Designing a minibinder against protein UXT homolog

The target is protein UXT homolog from Dictyosteliaceae.

Target sequence: MVSHSHSHTHQNQKDIEKEKLLKERLDSIKYYETFINETLNVDLNKSIEDREKVLENLENYLELKSNIELLIENKMDSMKTMINLGSECYVKARVQDTSYIYVDIGLGIHVKYTLEEAIKFINEKETFLNKTVENQTKKINQIKTKIDLIQNGLKELKHLE

Starting binder: MSLFPYMKYFIAFVQLLFDDDDDDDDDDLKEQASTFLDIIRLLRGGEEEEAEEVFEELVSSKSPSFQRKASRLFEEMLEEARR

The two are predicted to dock like this:
């Protein structure tokens, strides 16, 4: 008479159930990690990219402002140099007209400004763009906080298992 | 018994916190999320009545719209915990 091992069949069923439960747990963890990566990180990256575009625009205006300030300074230095050419010679020279520049104000529209008008426009634009960056930074920080809260909470919930 | 349905409800609650109002600072949001985790712990421990009390306190200062959405979420979580 052939002996039958009942415990061997019972052990295989427990191994199958344990492997199935482990797979379900891993699939669920993957689902929530995918949600964070595909939704919240995409939102974060998009918001950062939007802010980078505004910061680049701000940087271009500040560089233009610096160049205009140098033009104003060099006009003064140029006038002094012409006066000091020759110790006993005074030359009355009309400053060449570099008093106007074209400034891109957005949408490809260029406006003709005096140097002083251009600086004033840039200062106002700087204030506006800085406020835009501030608002974008608040949004970015909110998304970061949401990601952190979800990640930390999921970590704690994993420990309850 | 799996705890993975609780992860779903926690994520939904955090999303609701950020959808409702941007005026809360980070410390308030962290405290509210931590309180929801405490509610989950209470439900896992079988403390349904205490979980309900903590939940009602958590949402009591929130808008009626938030309270409706959060209460639906909590009721779904209760049904899951009873399984």
């Amino acid at each position: 008479m052939v002996s039958h091992s009942h415990s061997h069949t019972h052990q295989n069923q427990k191994d199958i159930e344990k492997e199935k439960l482990l797979k379900e747990r891993l699939d669920s963890i993957k689902y929530y990690e995918t949600f964070i990566n595909e939704t919240l990180n995409v939102d974060l990256n998009k918001s950062i990219e939007d802010r980078e575009k505004v910061l680049e625009n701000l940087e271009n205006y500040l560089e233009l402002k610096s160049n205009i300030e140098l033009l104003i300074e060099n006009k003064m230095d140029s006038m002094k140099t012409m006066i000091n050419l020759g110790s006993e010679c005074y030359v009355k020279a009309r400053v060449q007209d570099t008093s106007y520049i074209y400034v891109d104000i957005g949408l490809g529209i260029h406006v003709k400004y005096t140097l002083e008008e251009a600086i004033k426009f840039i200062n106002e634009k700087e204030t506006f763009l800085n406020k835009t960056v501030e608002n974008q930074t608040k949004k970015i920080n909110q998304i970061k906080t949401k990601i952190d809260l979800i990640q930390n909470g999921l970590k704690e919930l994993k420990h309850l298992e | 018994m799996s705890l993975f349905p609780y992860m779903k409800y926690f994520i939904a609650f955090v999303q609701l916190l950020f959808d409702d109002d941007d005026d809360d600072d980070d410390d308030d949001l962290k405290e509210q999320a931590s309180t929801f985790l405490d509610i989950i712990r209470l439900l896992r421990g079988g403390e349904e009545e205490e979980a309900e009390e903590v939940f009602e306190e958590l949402v009591s200062s929130k808008s009626p719209s938030f309270q409706r959405k959060a209460s639906r979420l909590f009721e779904e979580m209760l049904e899951e915990a009873r399984r």

All structures and binding outcomes here are computed predictions, not measurements.

1. The first variant changes binder Phe4 to Asn and Phe18 to Asp. Phe4 lies against target Arg25, Ser28 and Glu161, and Phe18 against target Gln142, Thr145, Lys146 and Leu149. The pair is predicted to destabilize the complex greatly, so the starting design remains the incumbent. Asn4 makes no lasting contact, and Asp18 keeps only target Lys146, through a salt bridge that probably cannot replace the lost nonpolar surface.

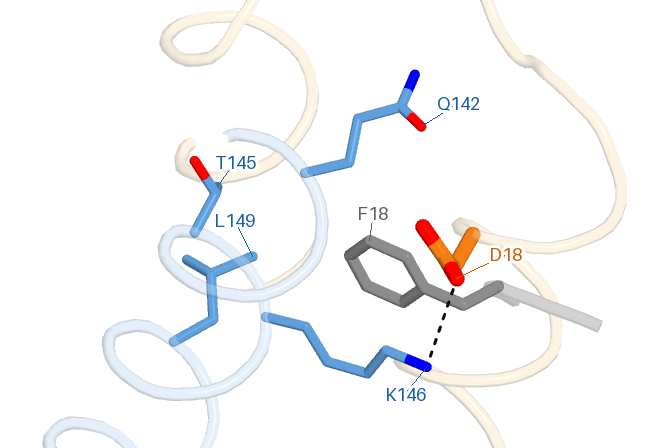
Binder Phe18 to Asp, with the old side chain gray, the new one orange, and target Gln142, Thr145, Lys146 and Leu149 blue. Here and below, any dashes link polar atoms that lie close in one sampled model; a bond that most other predictions lack is treated as absent in the text.

2. Binder Leu3 to Lys comes with Gln15 to Trp. Leu3 touches target Leu160 and Glu161, while Gln15 grazes target Phe35. This variant is expected to reduce affinity and is dropped. Lys3 pairs with target Glu24, and Trp15 reaches target Leu40, Lys146 and Ile150. These gains may not repay the loss of a hydrophobic residue at position 3.

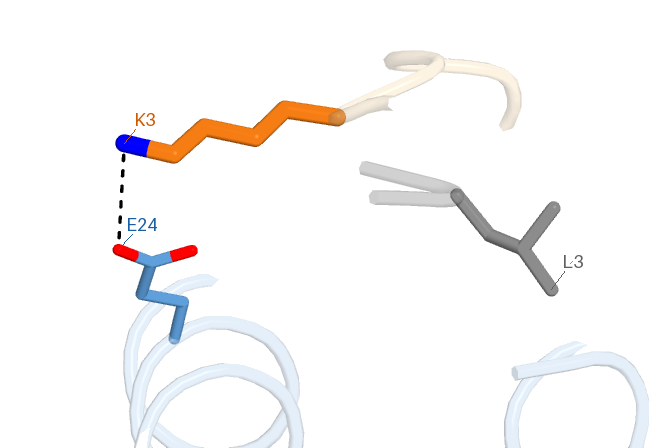
Binder Leu3 to Lys near target Glu24, with the old binder overlaid on the new pose.

3. The binder takes Phe4 to Arg, Met7 to Phe, Lys8 to Arg and Ala33 to Val. Phe4 meets target Arg25, Met7 and Lys8 share target Tyr32, and Ala33 touches target Leu149. Predicted affinity hardly changes, and the incumbent stays. Phe7 contacts target Ser28, Leu154 and Leu157, and Val33 keeps its partner. Neither arginine engages much, suggesting that the Phe4 ring is dispensable here.

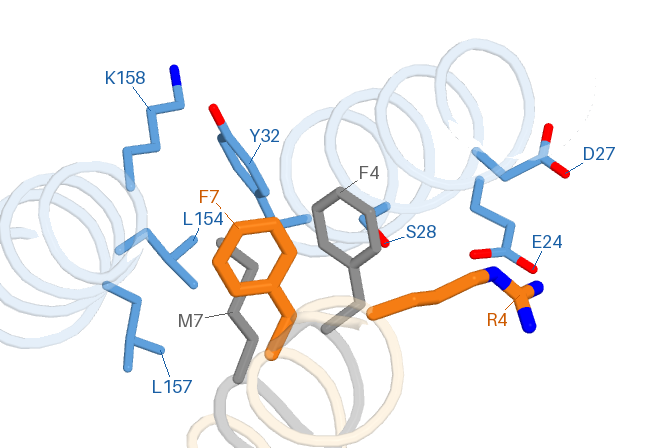
Binder Met7 to Phe and Phe4 to Arg near target Ser28, Tyr32, Leu154 and Leu157.

4. Next come binder Ile11 to Trp, Asp22 to Asn and Lys30 to Ile. Ile11 sits among target Tyr32, Ile150 and Leu154, Asp22 skims target Gln142, and Lys30 rests on target Leu149. The set is expected to hurt badly and is discarded. Trp11 reaches target Gly153, and the binder shifts, possibly because the indole is too bulky for this site.

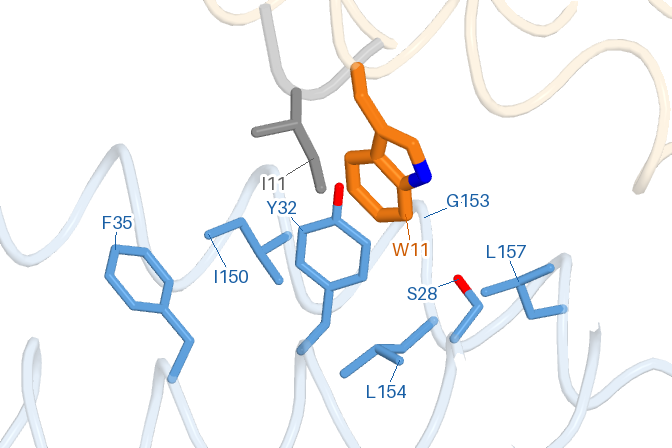
Binder Ile11 to Trp among target Tyr32, Ile150, Gly153 and Leu154.

5. This variant combines binder Leu3 to Ser, Phe4 to Leu, Ile11 to Val and Arg41 to Val. The old residues touch target Leu160, Arg25, Tyr32 and Glu156, respectively. A large predicted destabilization leaves the incumbent in place. The binder cannot be positioned reliably, so contacts offer no explanation.

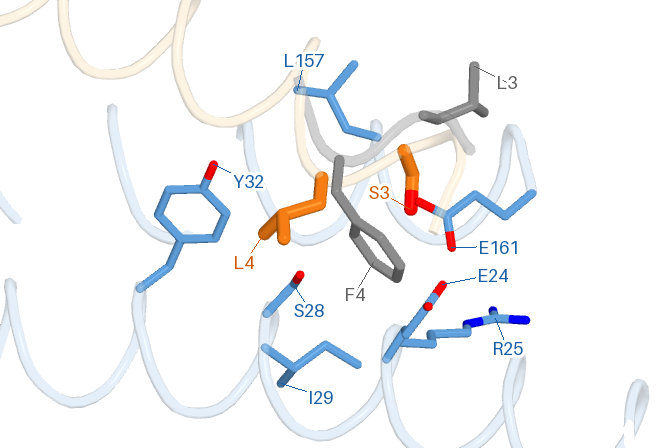
Binder Leu3 to Ser and Phe4 to Leu, overlaid on the earlier pose near target Arg25, Ser28 and Glu161.

6. Binder Phe4 to Lys, Asp22 to Val, Lys30 to Val and Leu37 to Gln arrive together. The first three sites adjoin target Arg25, Gln142 and Leu149, respectively, while Leu37 covers target Gly153 and Leu157. They are expected to reduce affinity sharply and are not kept. No dependable binding arrangement emerges, leaving the cause open.

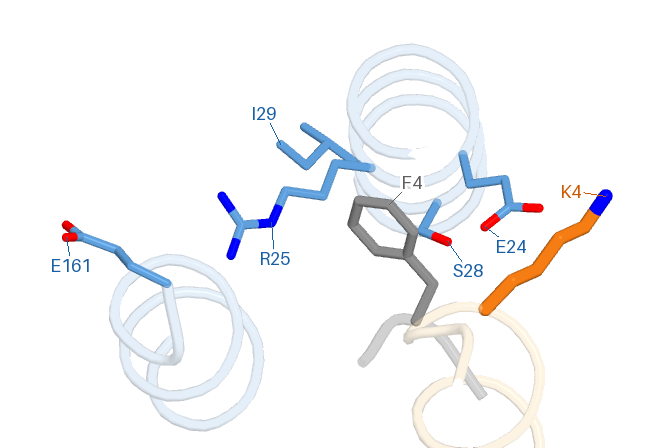
Binder Phe4 to Lys near target Arg25, Ser28 and Glu161.

7. Binder Phe10 to Tyr accompanies Lys30 to Arg. Both old residues touch target Leu149, and Phe10 also meets target Ile150, Gly153 and Leu157. The pair is predicted to stabilize the complex, making this the incumbent. Tyr10 hydrogen-bonds to the backbone of target Leu149, while Arg30 reaches target Thr145 and forms a salt bridge with target Asp148. Either new polar link could explain the gain.

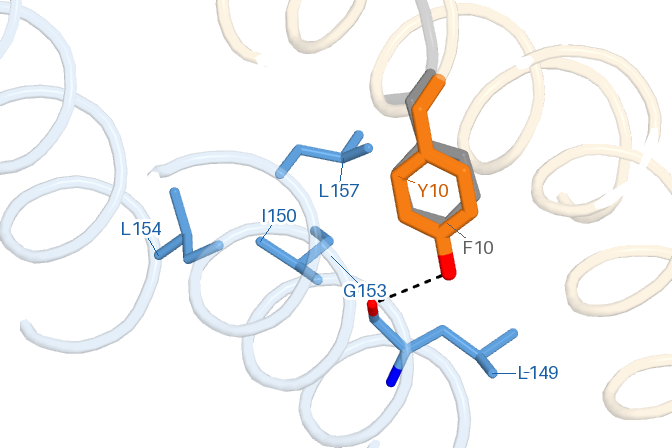
Binder Phe10 to Tyr beside target Leu149, Gly153 and Leu157.

8. The binder mutations are Leu3 to Phe, Phe4 to Ala and Tyr6 to Ala. In the incumbent, Leu3 touches target Leu157, Tyr6 brushes it, and Phe4 contacts target Arg25, Ile29 and Lys158. Together they are expected to enhance affinity, and all carry forward. Phe3 settles among target Arg25, Ser28, Ile29, Leu157, Lys158 and Leu160, with a backbone hydrogen bond to target Glu161. Ala4 meets target Glu24, and Ala6 target Leu157. The alanines may make room for the new ring to bridge both target helices.

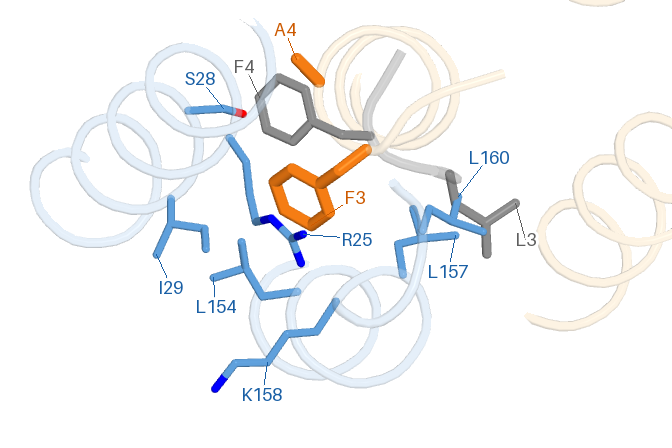
Binder Leu3 to Phe and Phe4 to Ala near target Arg25, Ile29 and Leu157, with the old binder overlaid on the new pose.

9. Binder Phe3 to Trp, Met7 to Phe and Phe18 to His alter the bridging ring, a contact with target Tyr32 and Ile150, and the cover over target Lys146 and Leu149. The trio is expected to hurt severely and is dropped. Trp3 keeps most neighbors, but Phe7 loses target Ile150 and His18 loses target Leu149. Crowding, or a more polar position 18, could be responsible.

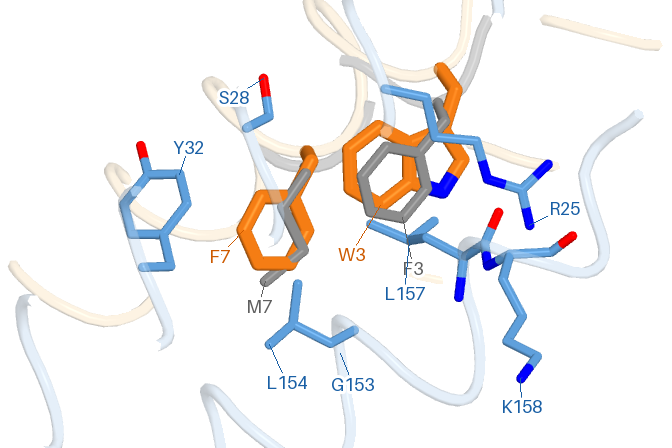
Binder Phe3 to Trp and Met7 to Phe near target Arg25, Tyr32, Leu154 and Leu157.

10. Binder Tyr10 to Trp is paired with Arg44 to Ile. Tyr10 bonds to the backbone of target Leu149, and Arg44 leans on target Leu160. The incumbent stays, as the pair is expected to reduce affinity. Both replacements preserve their packing partners, but Tyr10's hydrogen bond disappears, as does one between binder Asp26 and target Thr145, plausibly explaining the decline.

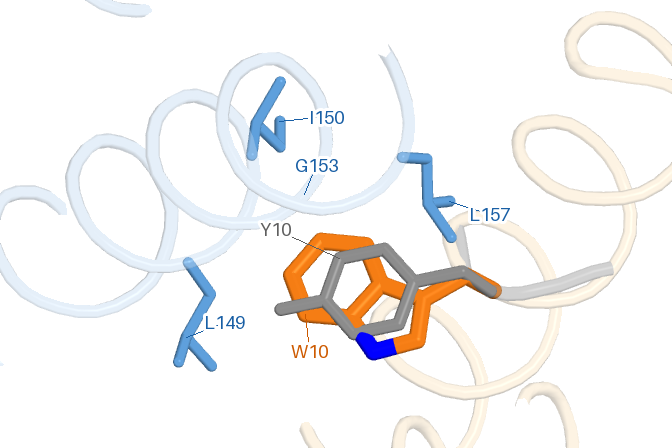
Binder Tyr10 to Trp beside target Leu149 and Gly153.

11. The binder receives Phe3 to Tyr, Val14 to Ile and Arg41 to Lys, at sites touching target Ile29, Leu149 and Glu156, respectively. Modelled stability is essentially unchanged, and none is kept. Tyr3 hydrogen-bonds to the backbone of target Leu154, Ile14 retains its neighbor, and Lys41 preserves the salt bridge. These similar side chains apparently do similar jobs.

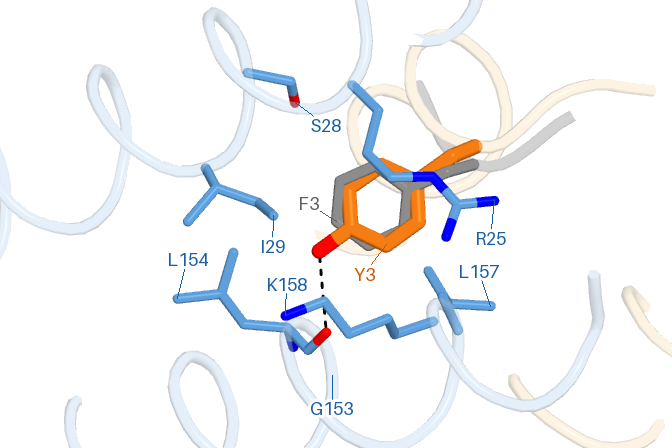
Binder Phe3 to Tyr among target Arg25, Ile29, Leu154 and Leu157.

12. Binder Ser2 to Val joins Lys8 to Arg. Ser2 skirts target Leu21, Leu160 and Glu161, while Lys8 just reaches target Tyr32. The pair is expected neither to help nor to hurt, so the incumbent holds. Val2 rests against target Leu21 and Glu161, and Arg8 stays marginal. These edge contacts seem to matter little.

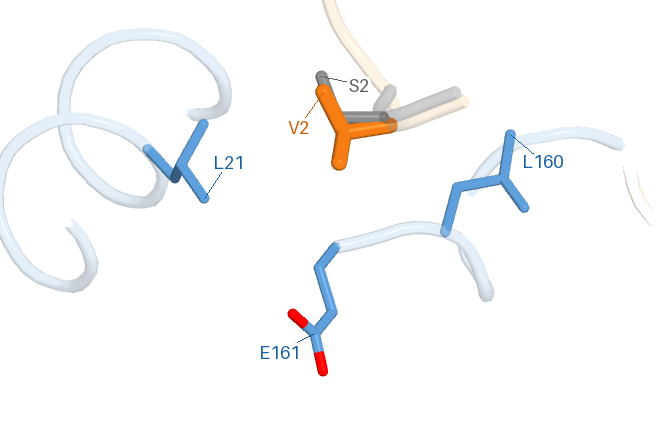
Binder Ser2 to Val near target Leu21, Leu160 and Glu161.

13. This variant carries binder Ile11 to Val, Asp26 to Asn, Leu29 to Arg and Arg44 to His. Ile11 touches target Tyr32 and Ile150, Asp26 hydrogen-bonds to target Thr145, Leu29 grazes target Leu149, and Arg44 meets target Leu160. The combination is expected to help and becomes the incumbent. Asn26 adds packing against target Thr145 and Arg29 brushes target Gln142, but the contacts change too little to explain the gain.

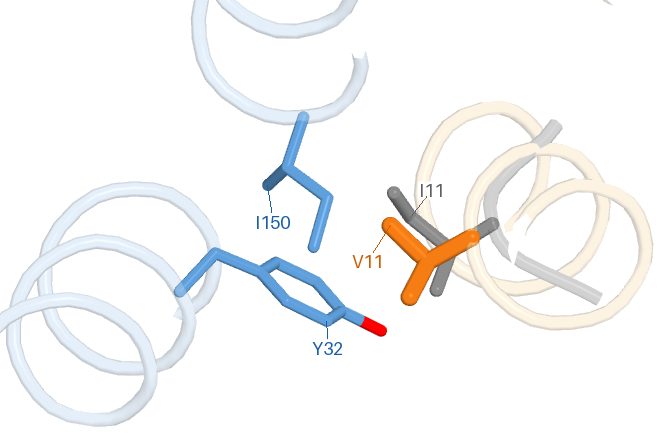
Binder Ile11 to Val beside target Tyr32 and Ile150.

14. Binder Tyr10 to Gly and Arg30 to Met change the partners of target Leu149 and Asp148. Predicted to destabilize the complex strongly, they are discarded. Gly10 hardly reaches the target, Met30 keeps only target Thr145, and the binder shifts, pulling its Phe3 away from target Arg25, Ser28 and Ile29. Losing a side chain and both polar links probably unseats it.

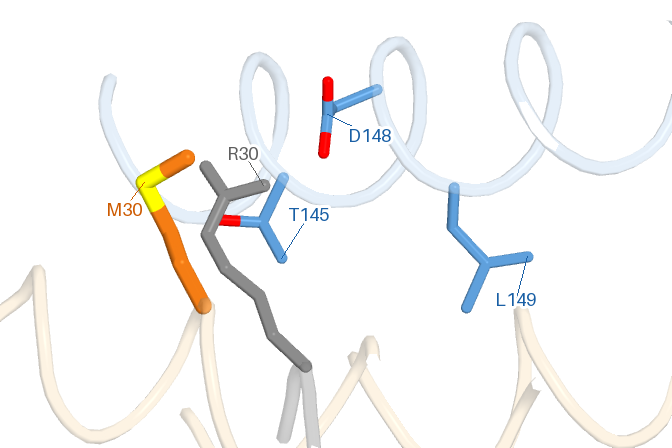
Binder Arg30 to Met near target Thr145, Asp148 and Leu149.

15. The binder takes Phe3 to Asp, Tyr10 to Gln, Arg30 to Ile and His44 to Val, at sites contacting target Ile29, Leu149, Asp148 and Leu160, respectively. Reduced affinity is expected, and the incumbent remains. Asp3 forms a salt bridge with target Arg25, Gln10 moves to target Leu157, Ile30 cannot pair with a charge, and Val44 keeps its neighbor. The new bridge likely fails to offset the lost aromatic packing and polar links.

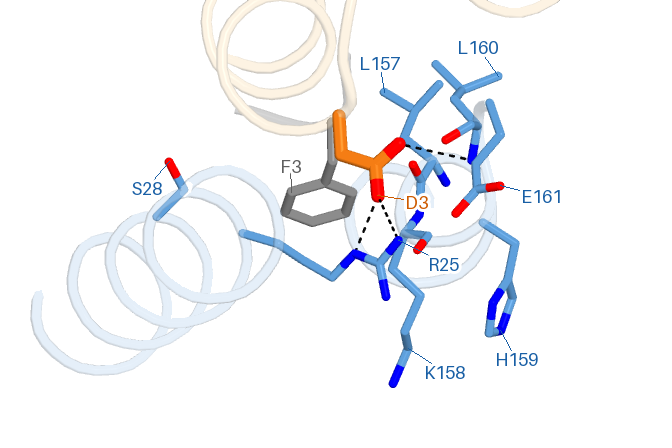
Binder Phe3 to Asp near target Arg25, Lys158 and Leu160.

16. Binder Tyr10 to Met and Phe18 to Met replace rings that both touch target Leu149. Predicted affinity stays about level, and neither is adopted. Met10 contacts target Leu157, Met18 keeps target Lys146, and binder Gln15 gains a hydrogen bond to that lysine. Flexible hydrophobic chains seem adequate here, so Tyr10's hydrogen bond may not be essential.

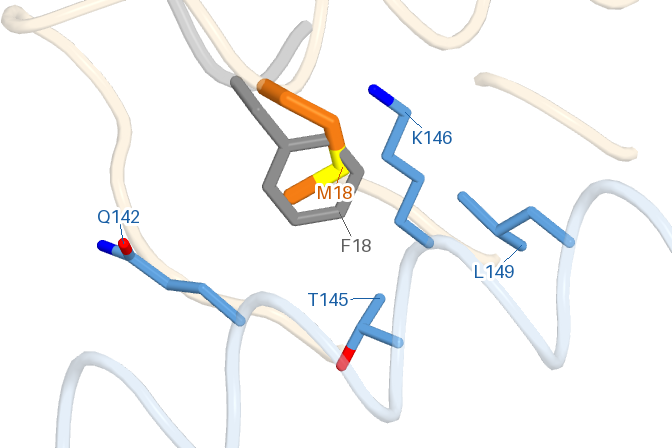
Binder Phe18 to Met beside target Gln142, Thr145, Lys146 and Leu149.

17. Binder Phe3 to Leu, Ala4 to Arg, Met7 to Phe and Lys8 to Arg come together. Phe3 and Met7 span both target helices, Ala4 touches target Glu24, and Lys8 skims target Tyr32. This set is expected to reduce affinity greatly and is dropped. Leu3 retains only target Arg25, both arginines stay peripheral, and Phe7 spreads onto Phe3's former partners. A ring at position 7 apparently cannot make up for the one removed.

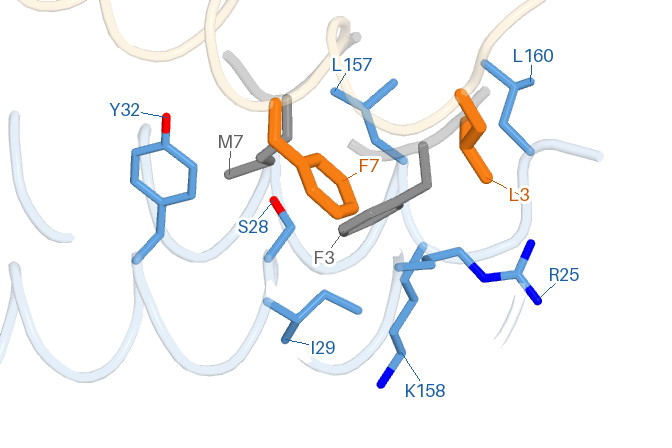
Binder Met7 to Phe and Phe3 to Leu near target Arg25, Ile29, Tyr32 and Leu157.

The best design is variant 13, which includes the mutations of variants 7 and 8 and is predicted to form a far more stable complex than the start.

Final binder: MSFAPAMKYYVAFVQLLFDDDDDDDNDDRREQASTFLDIIRLLHGGEEEEAEEVFEELVSSKSPSFQRKASRLFEEMLEEARR

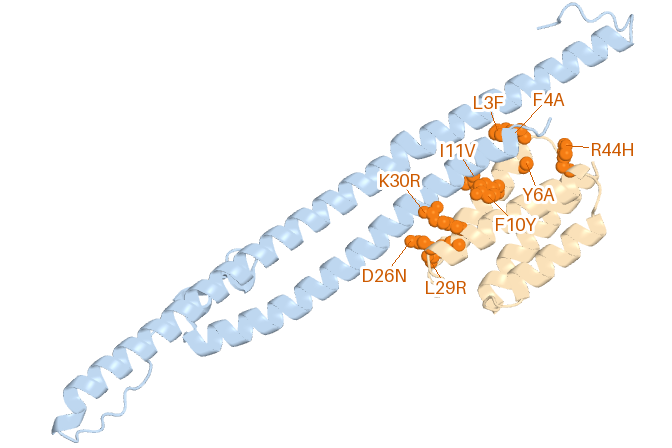
The final complex, with the target pale blue, the binder pale orange and side chains that differ from the start as orange spheres.

The predictions favor a largely hydrophobic face on the binder's first helix. Position 3 suits Phe or Tyr between target Ile29 and Leu157, accompanied by alanines at 4 and 6. Binder Met7 and Val11 supply moderate bulk against target Tyr32 and Ile150. Binder Tyr10 and Phe18 cover the stretch around target Leu149, though a pair of methionines does about as well.

On the second helix, the favored design keeps binder Leu37 against target Leu157 and adds polar partners: Asn26 for target Thr145, Arg30 for target Asp148, and Arg or Lys at 41 for target Glu156. The predictions disfavor charge at binder position 3, Trp at 3, 10 or 11, Gly or Gln at 10, and Asp or His at 18. Every variant combines mutations, so each of these single-position preferences is an inference.